# Editing a minibinder against a RimI-like acetylase

The target is the ribosomal protein S18 acetylase RimI-like enzyme from Arthrobacter.

Target sequence: MHSQISVRPALPEDYDAVARITMASYVTAGYYGSPDHPYLQKLRDVAGRARHADVFVAERDGRVIGSVTSAKAGGDFSDIGFPDELEMRTLVVDPEVQRSGAGRALVQAVVDQARSMEGINAVSLTTGATWESANALYAKTGFEREPERDWFVPGTDIKLFVYRQDVRQP

Starting binder sequence: SEENRPLTPEEREKLLEELRQFAEALKRIFKAHGFGEAAEEWADEQYDWISNANPTDAELRALDKEFIRLHDAFGPH

Predicted starting complex, target first:
């Protein structure tokens, strides 16, 4: 059985599901002991994020199963993006829905969005150098490393990768 | 409503506690990914600085922004 995944802009009725999936993803990964952690609770304000960035949801069988945020440079929701880049952030898939293609569909939606925007030449993002699933996803969806833009957690040797996909021809 | 305004005592106490808890989470993240004892010690140093260095409100807000940045960058994707 291969239910179709569709991606669309988030609506206010989606915000609770987005928050729940985001928090569950981090808890399931073992990063936090509970969904009550204050940094996870910052993610509950999806309405605030949606006022200043674009939030998309992946939907299957009428249920939200994933989300991603995109933002232009210059606001609080873009970190590493150049003025001609759309930065992708907070890509999450419901941990109960593994290997569904939702992550790929969400990435494609941001790439398609960037392609439609005047003045935007690329999508960019940051991920940890040792995050195998994330790195594999980005390589398979047409992103390339930009090693000169890699950065480190200040005071450590922990490296983060910057990926970029040009959305202009070819 | 300016992010340079002084924090109220209640806001400051809440932010200090949130930042301490995130420093603890960073240590767990670093341990889970095998970044080594130096990275884990660095996380402990952040916890100590938050707790004992009496940072200014501006320093706390700057650290909060940095911690949010790391939270997203280390997302499980």
């Amino acid at each position: 059985m291969h239910s179709q995944i569709s991606v669309r802009p988030a609506l206010p009725e989606d915000y609770d599901a987005v928050a729940r999936i985001t928090m569950a993803s981090y808890v399931t990964a073992g990063y936090y002991g509970s969904p009550d952690h204050p940094y996870l609770q910052k993610l509950r304000d999806v309405a605030g994020r949606a006022r200043h960035a674009d939030v998309f949801v992946a939907e299957r069988d009428g249920r939200v199963i994933g989300s991603v945020t995109s933002a232009k440079a210059g606001g609080d929701f873009s970190d590493i993006g150049f003025p001609d880049e759309l930065e992708m952030r907070t890509l999450v898939v419901d941990p109960e829905v593994q290997r569904s293609g939702a992550g790929r569909a969400l990435v494609q939606a941001v790439v398609d969005q960037a392609r439609s925007m005047e003045g935007i030449n690329a999508v960019s993002l940051t991920t940890g150098a040792t995050w195998e699933s994330a790195n594999a996803l980005y390589a398979k969806t047409g992103f390339e490393r930009e090693p000169e833009r890699d950065w480190f957690v200040p005071g450590t040797d922990i490296k983060l990768f910057v990926y970029r996909q040009d959305v202009r021809q070819p | 409503s300016e992010e340079n305004r002084p924090l109220t005592p209640e806001e400051r106490e809440k932010l200090l506690e949130e930042l301490r808890q995130f420093a603890e989470a960073l240590k767990r993240i670093f341990k889970a990914h095998g970044f080594g004892e130096a990275a884990e010690e660095w996380a402990d140093e952040q916890y100590d600085w938050i707790s004992n260095a009496n940072p200014t409100d501006a320093e706390l807000r700057a650290l909060d922004k940095e911690f949010i940045r790391l939270h997203d960058a280390f997302g499980p994707h």

All structures and binding outcomes here are computed predictions, not measurements.

## Binder helices 1 and 3

Problem: With E18->D + L70->I, does the modelled binder become less sticky toward the target?

Solution: No, it is predicted to become stickier, and this variant becomes the parent sequence. On helix 1, the shorter D18 still touches target P38 but loses the salt bridge to target K42. On helix 3, I70 keeps target V153 and leaves W151. These losses do not explain the gain, and neither edit is tested alone.

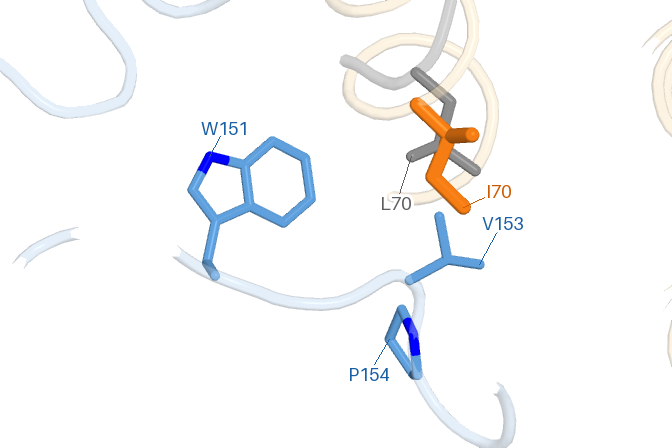
L70->I, with the old side chain gray, the new one orange, and target W151, V153 and P154 blue. In every panel, a dashed line is a polar contact in that particular model; the text counts only contacts that most of the models share.

Problem: Is predicted complex formation favoured or disfavoured by H33->I + H71->W?

Solution: Strongly disfavoured, so the parent sequence stays. Beforehand, binder H33 on helix 1 hydrogen-bonds to target Y31, and binder H71 on helix 3 lies against target Y32 and Y39. The variant cannot be placed reliably on the target. Tryptophan may crowd the tyrosines, but either edit could contribute.

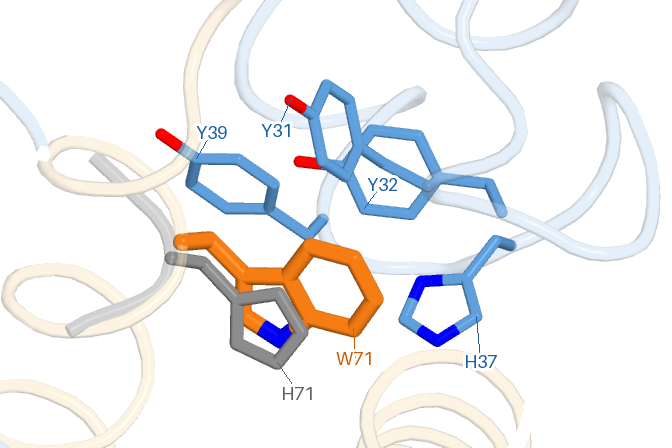
H71->W beside target Y31, Y32, H37 and Y39.

Problem: Would E66->D leave the binder binding any differently from the parent sequence?

Solution: No, essentially no differently in the prediction, and the edit is not kept. Shortening this helix 3 side chain removes its contact with target P154, which therefore seems to contribute little.

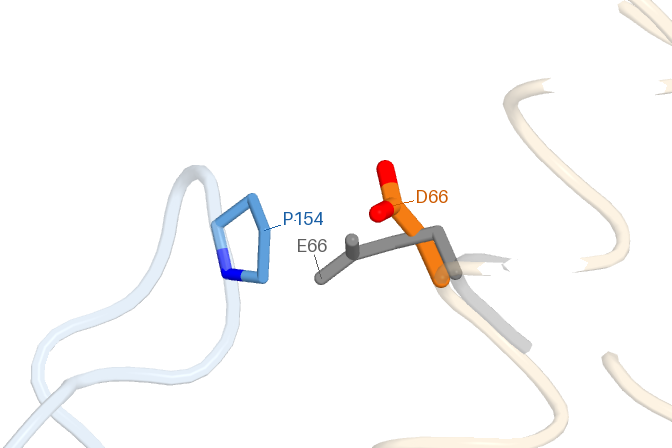
E66->D near target P154.

Problem: If we make D72->W, do we lose affinity?

Solution: Yes, predicted affinity falls, so D72 stays. This helix 3 aspartate forms a salt bridge with target R89 and a side-chain hydrogen bond with target Y39. Tryptophan rests against R89 but makes neither bond, suggesting that bulk cannot replace the carboxylate.

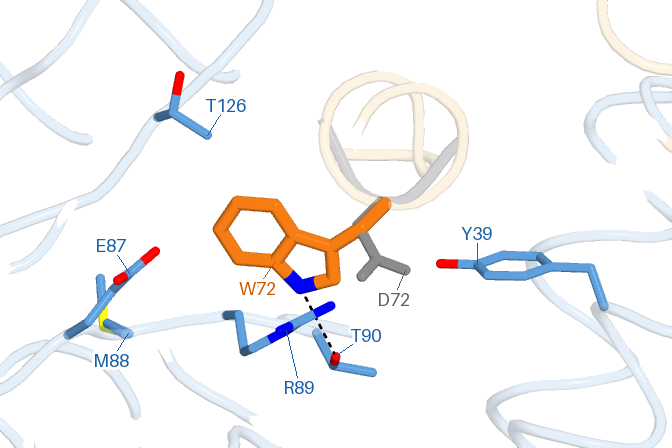
D72->W near target Y39, R89 and T90.

## Around target W131 and I158

Problem: Does H33->L reduce the binder's affinity for the target?

Solution: No, computed affinity holds, and the parent sequence stays. Histidine hydrogen-bonds to target Y31 and touches target W131, whereas leucine finds no lasting partner. Those histidine contacts appear dispensable.

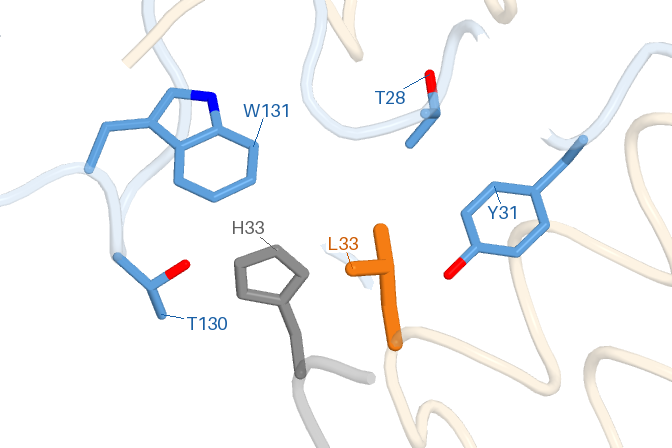
H33->L near target Y31, T130 and W131.

Problem: What's the binding verdict on F30->G + F74->W?

Solution: Unfavourable: predicted binding is weaker, and both edits are dropped. Glycine removes binder F30's contact with target I158 and may loosen helix 1. On helix 3, W74 keeps target W131 and I158 but loses G128, V153 and L160, perhaps because the larger ring fits poorly. The two effects cannot be separated.

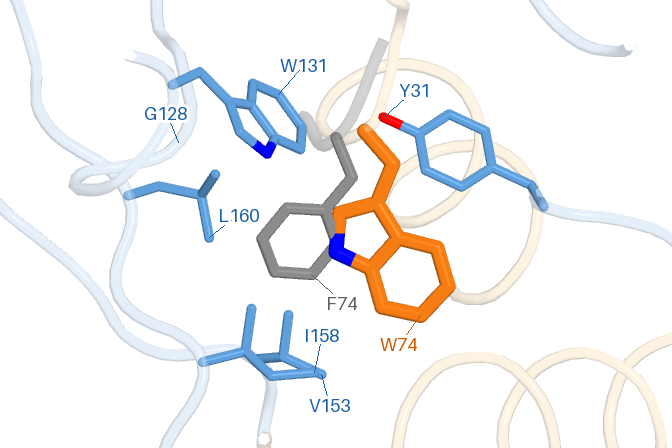
F74->W among target G128, W131, V153, I158 and L160.

## Helix 1 and the target's tyrosines

Problem: With F22->M, does the binder become less sticky toward the target?

Solution: No, it is predicted to be stickier, and M22 joins the parent sequence. Phenylalanine touches target H37, P38 and Y39, while methionine touches only Y39. The flexible chain may let the binder settle better, since binder I29, H33 and A73 gain contacts with target W131, T130 and T126, respectively.

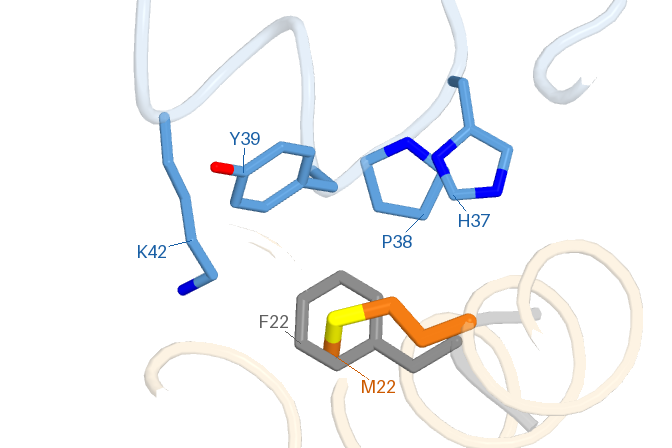
F22->M beside target H37, P38 and Y39.

Problem: Is complex formation favoured or disfavoured by I29->M?

Solution: Neither; modelled formation is unaffected, and I29 stays. Both hydrophobic side chains lie against target Y31 and W131, so they appear to do the same job.

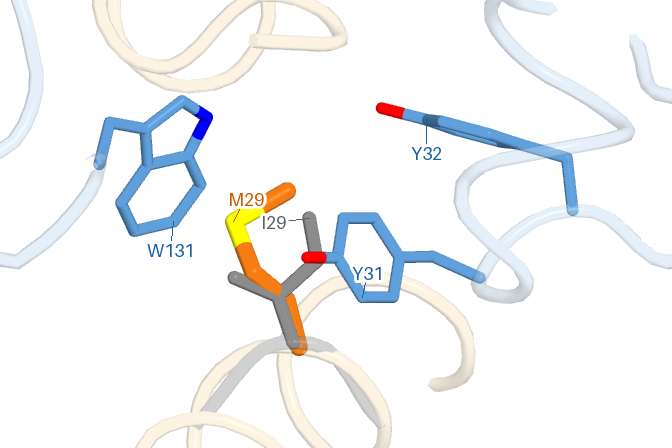
I29->M beside target Y31, Y32 and W131.

## Around target W151 and L160

Problem: Would R69->A + F74->N make the binder bind any differently from the parent sequence?

Solution: Yes, far more weakly in the prediction, so neither edit is kept. Binder A69 loses arginine's salt bridge to target D79 and only grazes target W151. The small, polar N74 holds target W131 but gives up G128, I158 and L160. Lost charge pairing, lost hydrophobic burial or both could be responsible.

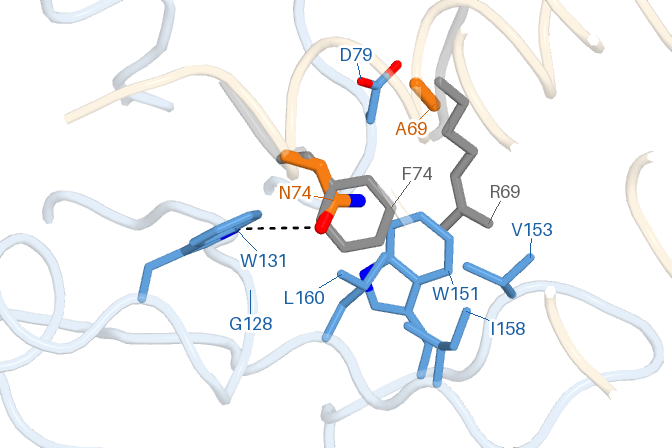
R69->A + F74->N with target D79, W131, W151, I158 and L160.

Problem: If we make F74->Y, do we lose affinity?

Solution: Yes, computed affinity falls, and F74 stays. Tyrosine hydrogen-bonds to the backbone of target A129 and K159, but loses both the packing and the backbone hydrogen bond with target W131. Accommodating the hydroxyl probably shifts the ring, at a cost the new bonds do not repay.

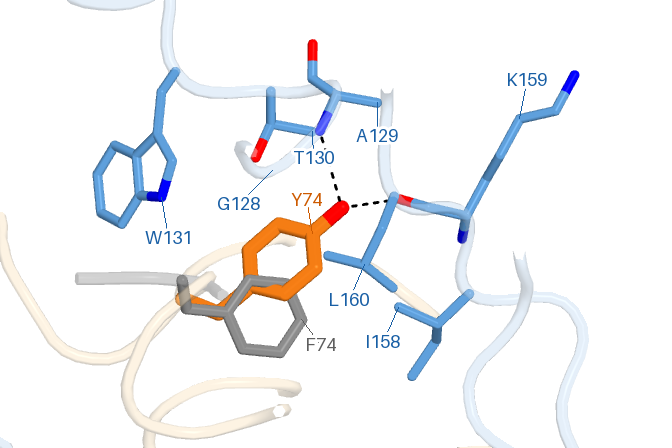
F74->Y among target A129, W131, I158, K159 and L160.

Problem: Does R28->I + A73->V reduce the binder's affinity?

Solution: Yes, it reduces predicted affinity, and the pair is dropped. On helix 1, I28 trades arginine's hydrogen bond to the backbone of target Y31 for packing. On helix 3, V73 gains target T127 but loses W151. Branched valine may suit this helical site less well than alanine, though the lost hydrogen bond could also matter.

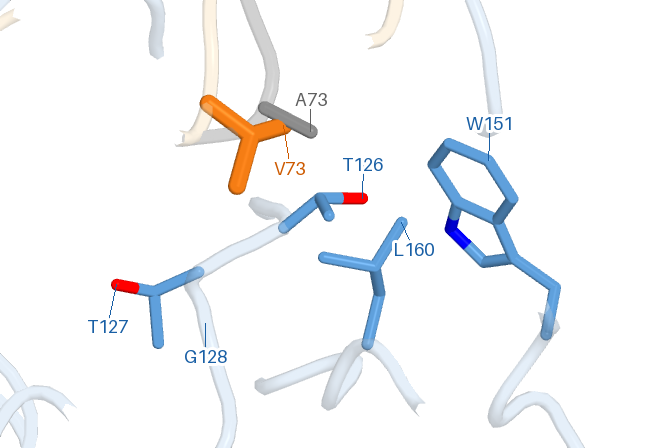
A73->V beside target T126, T127, W151 and L160.

Problem: What's the binding verdict on R28->F + A73->W?

Solution: Unfavourable: modelled binding is much weaker, and the parent sequence stays. Binder F28 only brushes target Y31, without the hydrogen bond. Binder W73 leaves target T126 and reaches D79 and V153, while helix 1 loses other contacts. The large ring may displace the binder, but position 28 again changes alongside it.

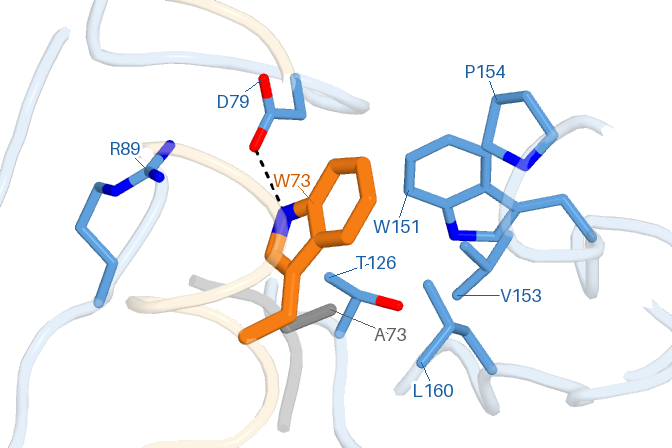
A73->W among target D79, T126, W151, V153 and L160.

## Around target Y32, Y39 and K42

Problem: With H71->L, does the binder become less sticky toward the target?

Solution: No, it is expected to become stickier, and L71 enters the parent sequence. Leucine loses histidine's hydrogen bond to target Y32 but still nestles against Y32 and Y39, while binder G75 gains a backbone hydrogen bond to target W131. A medium-sized nonpolar side chain seems to suit these rings, which also fits the poor result of the variant containing bulky W71.

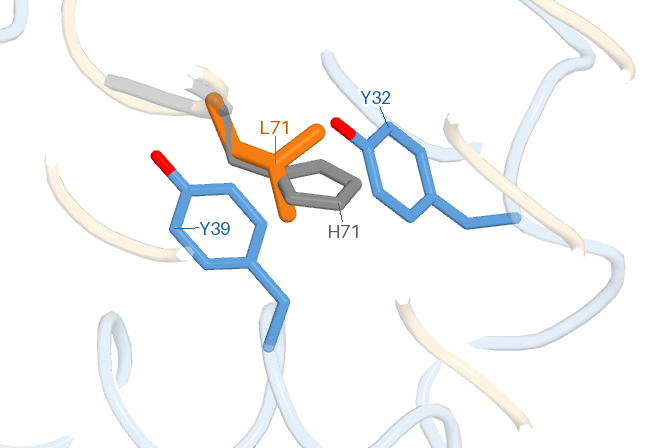
H71->L beside target Y32 and Y39.

Problem: Is complex formation favoured or disfavoured by I29->R?

Solution: Neither; predicted formation is about the same, and I29 stays. Arginine keeps target Y31 and exchanges contact with target W131 for a hydrogen bond to target Y32. Other binder contacts with W131 are lost too, perhaps offset by new ones with target T126, G128 and T130.

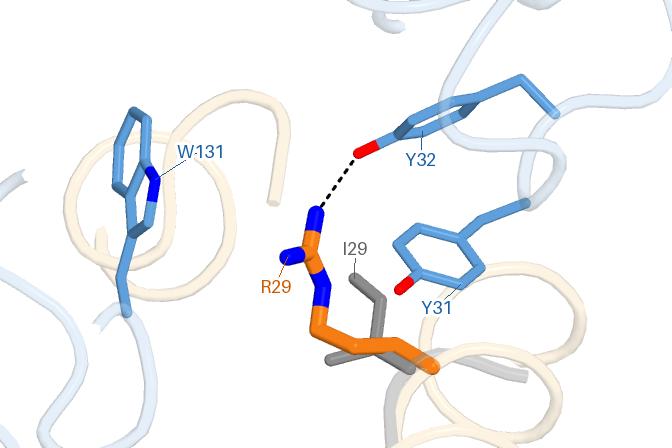
I29->R beside target Y31, Y32 and W131.

Problem: Would D64->W leave the binder binding any differently from the parent sequence?

Solution: No, computed binding is essentially unchanged, and the edit is not kept. On helix 3, D64 forms a salt bridge with target K42, whereas tryptophan makes no persistent contact. That bridge apparently adds little.

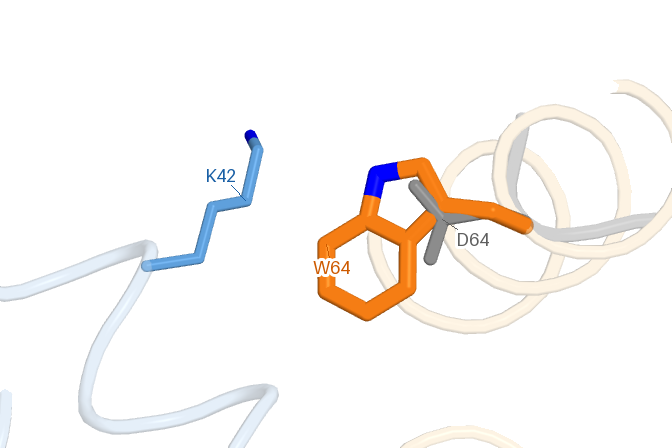
D64->W near target K42.

## What this target wants from a binder

The best design carries E18->D + F22->M + L70->I + H71->L and is predicted to bind far better than the start.

Final binder sequence: SEENRPLTPEEREKLLEDLRQMAEALKRIFKAHGFGEAAEEWADEQYDWISNANPTDAELRALDKEFIRILDAFGPH

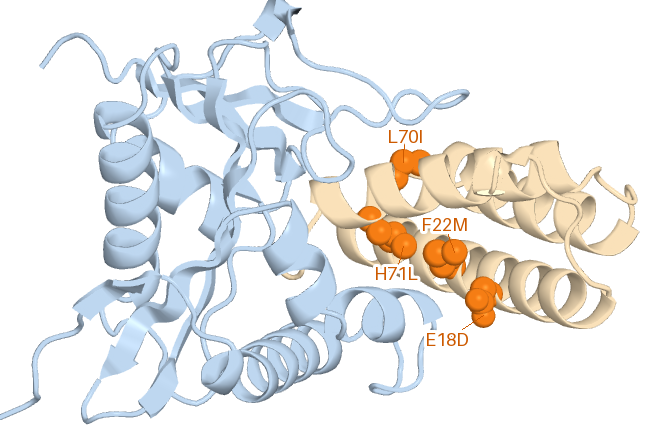
The final complex, with the target pale blue, the binder pale orange and side chains that differ from the start as orange spheres.

The predictions favour an interface carried largely by binder helix 3. They prefer leucine at 71 against target Y32 and Y39, aspartate at 72 facing target R89, and phenylalanine at 74 among target W131, I158 and L160. Paired edits give less certain support for binder R69 opposite target D79, I70 against target V153, and a small residue at 73.

On binder helix 1, they favour methionine at 22 against target Y39, while the case for D18 and R28 rests on paired edits. Binder positions 29, 33, 64 and 66 tolerate the single edits tried.

The predictions argue against tryptophan at 72 and tyrosine at 74. More tentatively, they discourage tryptophan at 71, 73 or 74, valine at 73, asparagine at 74 and glycine at 30. Overall, they seem to reward side chains that fit more than added bulk or extra hydrogen bonds.